# Mutating a helical minibinder against NusG

The target was the bacterial transcription termination/antitermination protein NusG: MTEKGGTDGQSATMEKNWFVVHTYSGYENKVRTNLEKRVDTMGMQDKIFRVVVPEEEEIDYKDGKKRAVMRKTFPGYVLVEMIMTDDSWYVVRNTPGVTGFIGSSGGGAKPTPLMPEEVDFILRQMGMKEGKVEMDVAEGDLVEVLEGPFANFQGRIEEVDAAKGKVKVAVEMFGRETKMELDFVQIRKI

The starting design was a 66-residue minibinder: PSIREAYDRLKHAALELLFSLVRARMVAEQSGDEELLRLVKSMEREMMREFEKAKAVFLRRRREQQ

All structures and effects on binding described here were computed by a prediction model, and none was measured in a laboratory.

## The site

The binder laid two helices against NusG. The site combined hydrophobic target residues, including Phe74, Ile102, Phe121 and Ile122, with a loop running from Gly103 to Met115 and charged residues such as Glu56, Glu58, Glu117, Glu118 and Arg124.

Each variant carried one mutation in the binder and was compared with the baseline, meaning the best design up to that point.

## Variant 1: methionine 26 to histidine

Changing methionine 26 to histidine, in the first helix, was predicted to be beneficial. The methionine had only grazed the target loop. His26 packed against the target's Gly103 and Thr112, hydrogen bonding to Thr112 and to the Gly103 backbone, while the binder's Arg25 gained a hydrogen bond to the backbone of target Pro113. A polar ring probably suited the loop's exposed polar groups better than methionine did. This variant became the baseline.

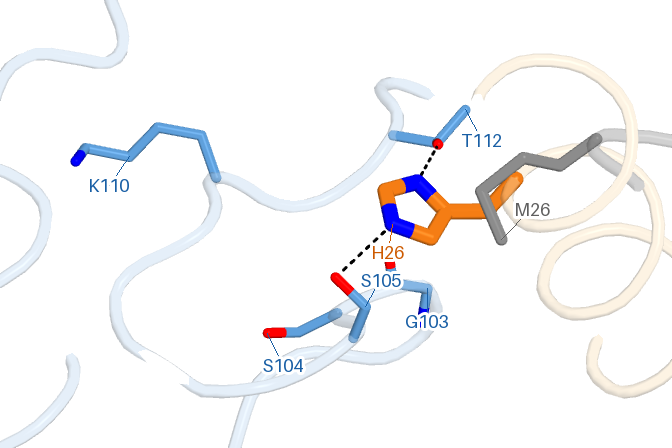
Methionine 26 (gray) to histidine (orange), with target residues Gly103, Ser104, Ser105, Lys110 and Thr112 in blue. Only one of the repeated predictions is pictured each time, with dashes for its possible hydrogen bonds; the text counts only contacts that most of the models share.

## Variant 2: glutamate 16 to tryptophan

With glutamate 16 changed to tryptophan, the design was predicted to bind far more weakly. In the baseline, this first-helix glutamate lightly touched the target's Tyr77, whereas tryptophan found no steady partner. The binder shifted, and although some new contacts formed, its Lys11 lost a salt bridge to target Glu56 and packing against target Gln125. The bulky ring may have been hard to accommodate without unsettling the helix's placement. Glu16 was kept.

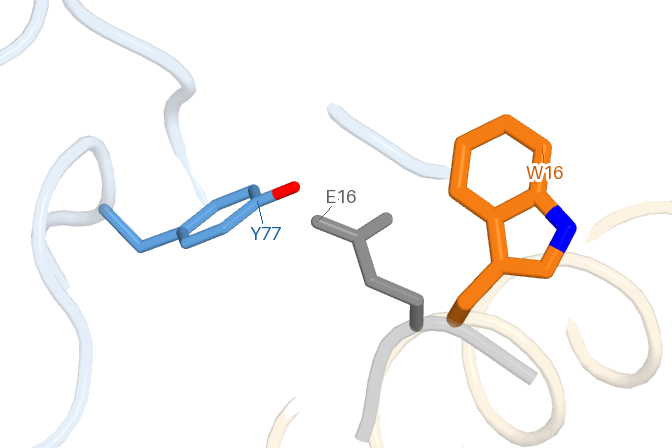
Glutamate 16 to tryptophan, beside the target's Tyr77.

## Variant 3: leucine 15 to asparagine

Mutating leucine 15 to asparagine gave a large predicted loss. From the first helix, leucine had nestled against the target's Phe74, Phe121 and Ile122. Of these, asparagine retained only Phe74, and the binder's Lys11, His12 and Val22 also lost packing. A new hydrogen bond to the backbone of target Thr73 apparently could not pay for putting a small polar amide in a hydrophobic patch. Leu15 stayed.

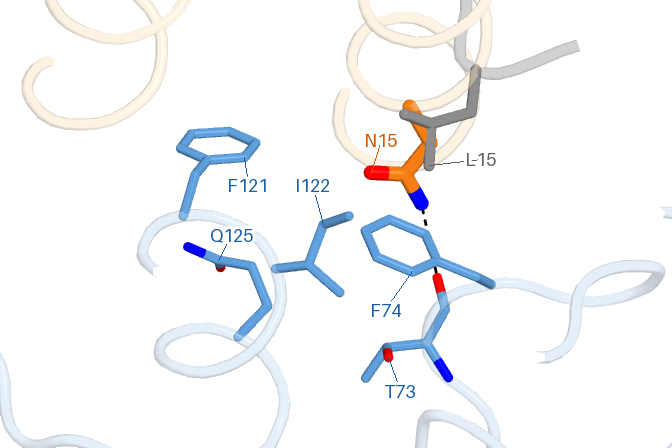
Leucine 15 to asparagine, among target residues Thr73, Phe74, Phe121, Ile122 and Gln125.

## Variant 4: arginine 23 to aspartate

Predicted binding was stronger when arginine 23, in the first helix, became aspartate. Arginine had leaned on the target's Ile102, while aspartate hydrogen bonded to the backbone of target Gly103. The binder's Phe19 and Val22 now packed against Ile102, and its His26 reached target Ser104. A short hydrogen bond acceptor may have let the helix settle closer to the loop. Asp23 joined His26 in the baseline.

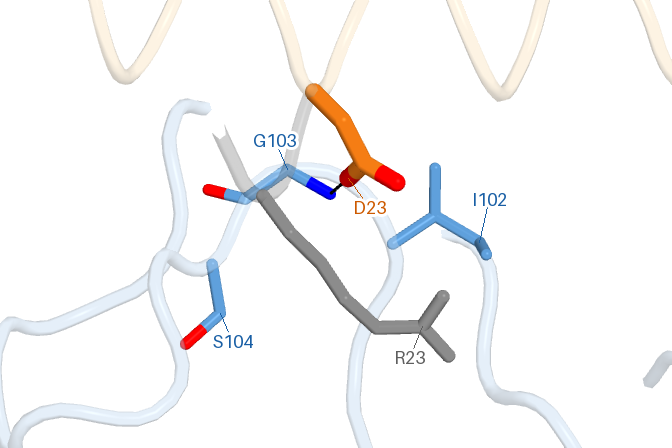
Arginine 23 to aspartate, with the target's Ile102, Gly103 and Ser104.

## Variant 5: arginine 25 to tyrosine

The arginine 25 to tyrosine variant was predicted to bind worse. This first-helix arginine had both rested on target Met115 and formed a salt bridge with target Glu118. Tyrosine preserved the packing but could not supply the charge, and the binder moved. New salt bridges from binder Lys41 to target Glu118 and from binder Arg45 to target Glu117 evidently did not compensate. The baseline was unchanged.

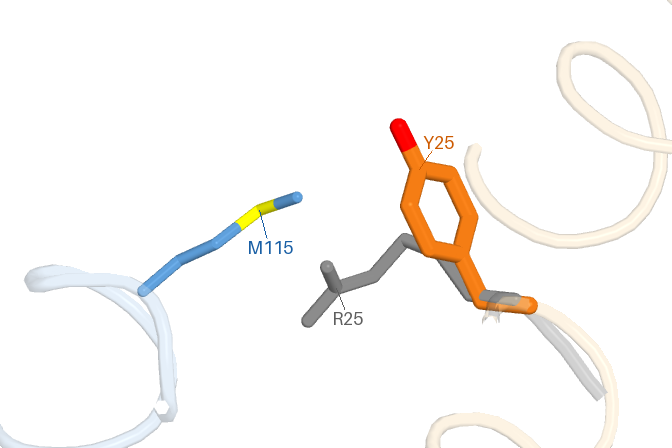
Arginine 25 to tyrosine near target Met115, with the old binder superimposed on the new pose.

## Variant 6: arginine 25 to asparagine

Changing arginine 25 to asparagine was predicted to be deleterious. The short, neutral side chain lost the packing against target Met115 and only brushed target Glu118, and the binder again shifted. Together with the tyrosine result, this suggested that a positive charge able to reach Glu118 helped hold the binder in place. Arg25 was retained.

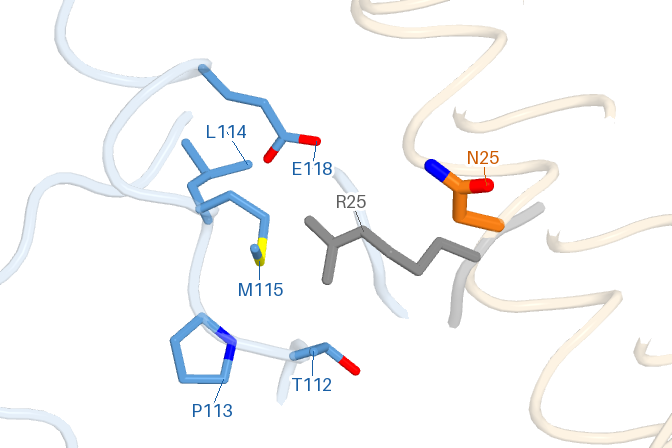
Arginine 25 to asparagine, with target residues Thr112, Pro113, Leu114, Met115 and Glu118.

## Variant 7: glutamate 44 to alanine

Mutating glutamate 44 to alanine, in the second helix, produced a predicted gain. The glutamate had pressed against the target's Glu118, bringing negative charges together, whereas alanine hardly reached it. Elsewhere, binder Leu18 gained packing on Glu118, binder Lys41 met target Met115, and binder His26 hydrogen bonded to target Ser105. Relief of charge repulsion was the likely cause, illustrating how removing a contact can help. Ala44 was carried forward with His26 and Asp23.

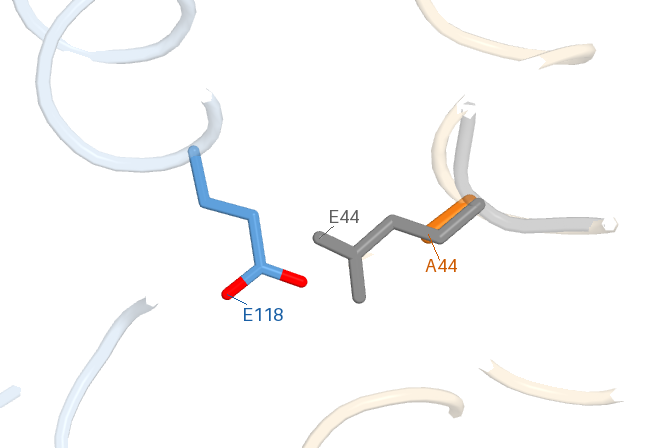
Glutamate 44 to alanine beside target Glu118, with the old binder overlaid on the new pose.

## Variant 8: valine 22 to isoleucine

Valine 22 to isoleucine was predicted to be neutral. On the first helix, valine touched the target's Ile102, and the larger isoleucine also reached target Leu114 and Glu118. The added contacts brought no clear predicted benefit, so the baseline kept Val22.

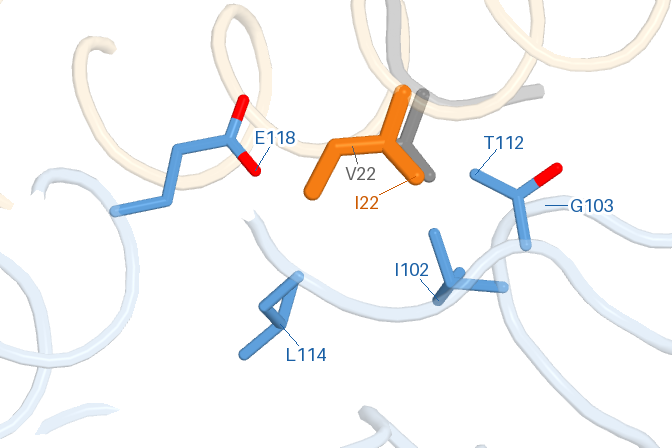
Valine 22 to isoleucine, with the target's Ile102, Gly103, Thr112, Leu114 and Glu118.

## Variant 9: glutamine 30 to valine

Predicted binding was about the same after glutamine 30 became valine. Both side chains merely skimmed the target's Ala109. This first-helix position probably lay too near the edge of the interface for the change in polarity to matter. The mutation was not adopted.

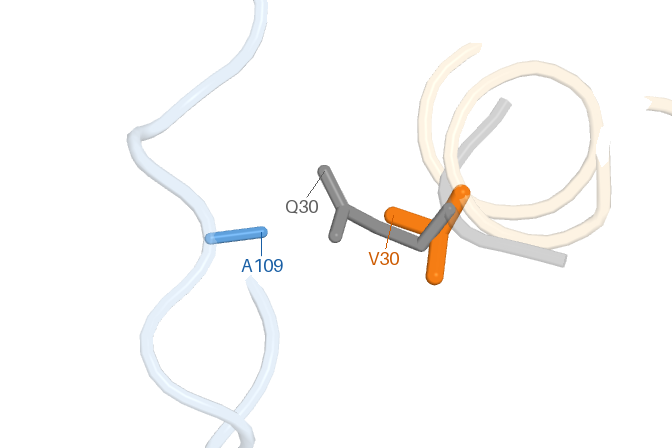
Glutamine 30 to valine, near the target's Ala109.

## Variant 10: histidine 12 to isoleucine

The histidine 12 to isoleucine variant was predicted to bind about as well as the baseline. Either residue packed from the first helix against the target's Phe74, suggesting that a ring and an aliphatic group could cover this surface similarly. His12 remained.

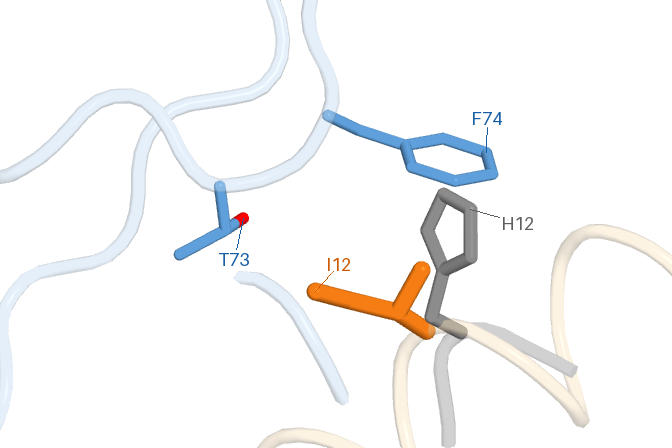
Histidine 12 to isoleucine, with target residues Thr73 and Phe74.

## Variant 11: arginine 4 to lysine

Changing arginine 4 to lysine, near the start of the first helix, left predicted binding essentially unchanged. Lysine kept the salt bridge to target Glu58 and avoided arginine's close approach to the positive target Arg71. However, the binder's Asp8 now sat near the like-charged Glu58, so the electrostatic changes may have offset each other. Arg4 was kept.

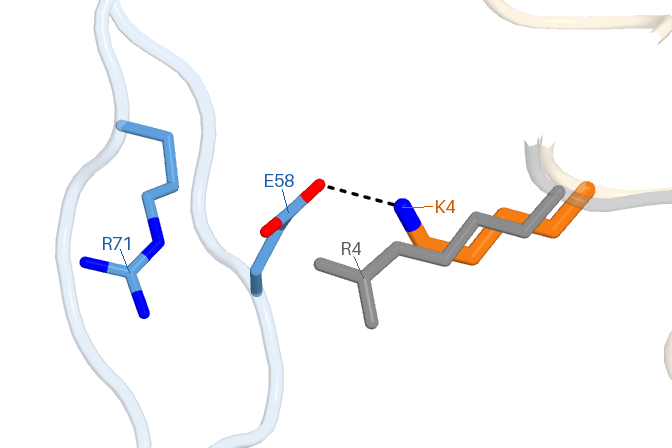
Arginine 4 to lysine, with the target's Glu58 and Arg71.

## Variant 12: methionine 48 to leucine

Predicted binding was weaker with methionine 48 mutated to leucine. Both side chains packed from the second helix against the target's Glu117, Glu118 and Phe121, so the local contacts did not explain the result. Some packing was gained elsewhere, but binder His12 and Glu16 lost contact with target Phe74, and binder Lys11 stopped packing on target Gln125. A branched side chain may have seated the binder less well than flexible methionine. Met48 stayed.

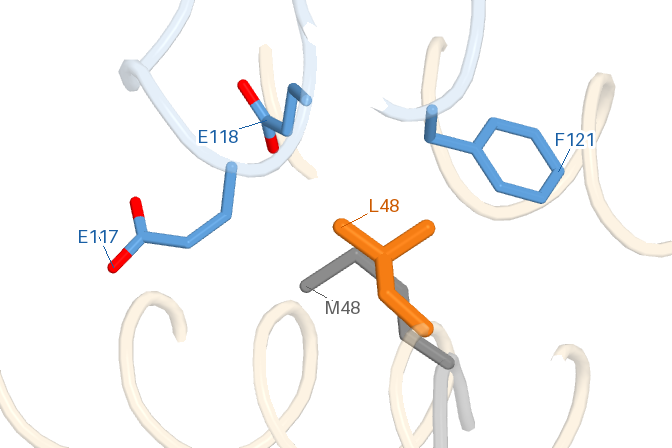
Methionine 48 to leucine, against target residues Glu117, Glu118 and Phe121.

## Variant 13: arginine 45 to leucine

Mutating arginine 45 to leucine was predicted to make little difference. This second-helix position traded a salt bridge with target Glu117 for packing against the same residue, and binder Leu18 lost contact with target Ile122. The salt bridge seemed dispensable, as those exposed to water often are. The baseline retained Arg45.

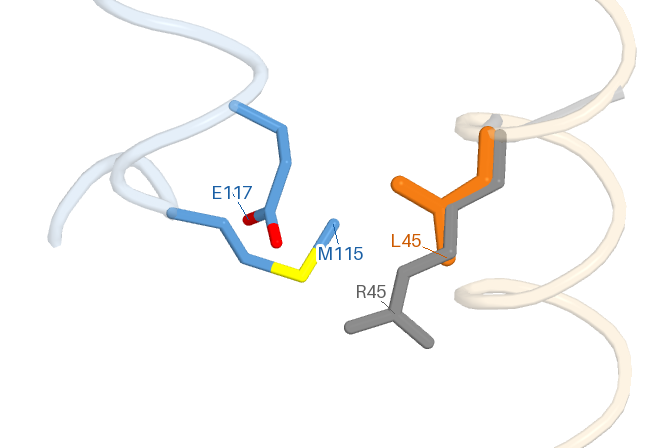
Arginine 45 to leucine near target Met115 and Glu117, with the old binder placed on the new pose.

## Variant 14: lysine 41 to methionine

Lysine 41 to methionine, in the second helix, gave neither a clear predicted gain nor a loss. Lysine had packed against the target's Met115, which the new side chain only grazed, while binder Glu16 gained packing on target Tyr77. The lysine's contact probably contributed little or was offset. The mutation was set aside.

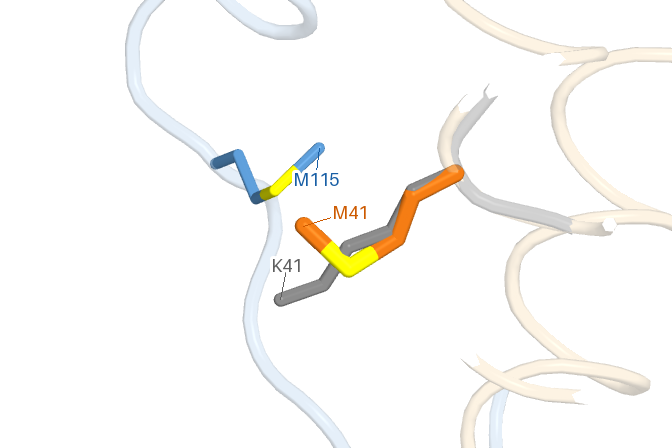
Lysine 41 to methionine beside target Met115, with the old binder superimposed on the new pose.

## Variant 15: leucine 15 to phenylalanine

Changing leucine 15 to phenylalanine was predicted to be neutral. The ring maintained contact with the target's Phe74, Phe121 and Ile122, and touched Gln125 in place of Met126. The binder's Lys11, Glu16 and Phe19 lost some packing, while its Val22 gained some. Set beside the asparagine variant, this suggested that hydrophobic bulk mattered more here than exact shape. Leu15 was kept.

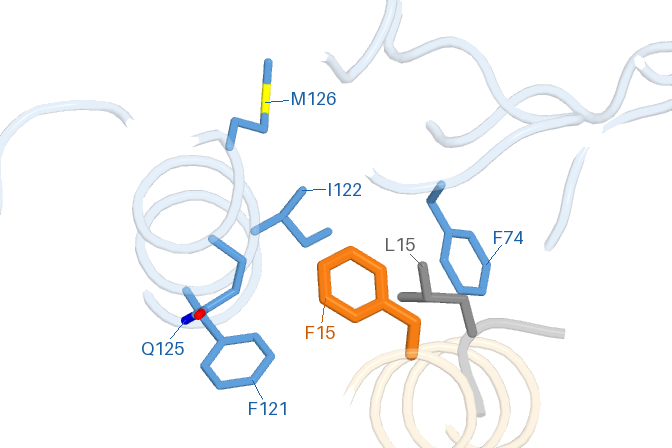
Leucine 15 to phenylalanine, among the target's Phe74, Phe121, Ile122, Gln125 and Met126.

## Variant 16: methionine 48 to valine

The methionine 48 to valine variant was predicted to bind more weakly. Valine still touched target Phe121 but no longer reached Glu117 or Glu118. The binder's Glu52 also lost its packing on Phe121 and its salt bridge to target Arg124. Since leucine had also brought a predicted loss, this position appeared to prefer a long, unbranched side chain. The baseline kept Met48.

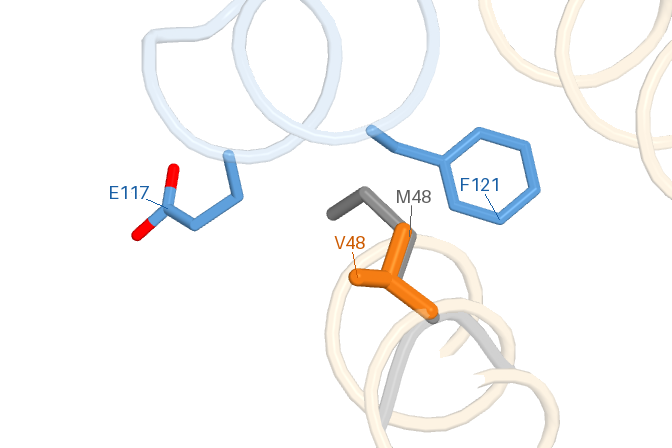
Methionine 48 to valine near target Glu117 and Phe121, with the old binder overlaid on the new pose.

## The resulting design

The best design combined methionine 26 to histidine, arginine 23 to aspartate and glutamate 44 to alanine. It was predicted to bind far better than the starting design, and its interface was modelled with confidence.

Its sequence was: PSIREAYDRLKHAALELLFSLVDARHVAEQSGDEELLRLVKSMAREMMREFEKAKAVFLRRRREQQ

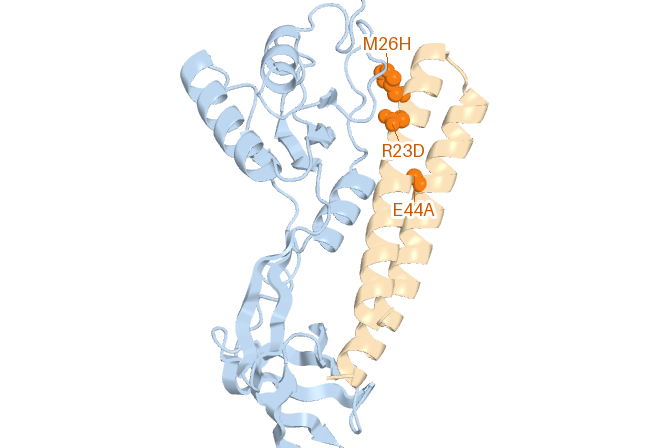
The whole final complex, with NusG in pale blue, the binder in pale orange and the side chains that differ from the start as orange spheres.

## What NusG wants from a binder

The predictions favored a hydrophobic center, with binder Leu15, Leu18 and Phe19 covering the patch around the target's Phe74, Phe121 and Ile122. Of these positions only 15 was varied, and it accepted phenylalanine but not polar asparagine. On the second helix, position 48 favored methionine over branched leucine or valine.

Along the target loop around Gly103, the predictions favored polar side chains able to hydrogen bond to the backbone, namely aspartate at binder position 23 and histidine at 26. Near target Glu118, they favored a long, positive arginine at binder position 25 and a small, uncharged alanine at 44. Binder positions 4, 12, 22, 30, 41 and 45 each tolerated the one substitution tried.

The features to avoid, judging by predicted binding, were a polar residue in the hydrophobic center, a bulky ring at position 16, branching at 48, loss of the positive charge at 25, and a negative charge facing the target's Glu118.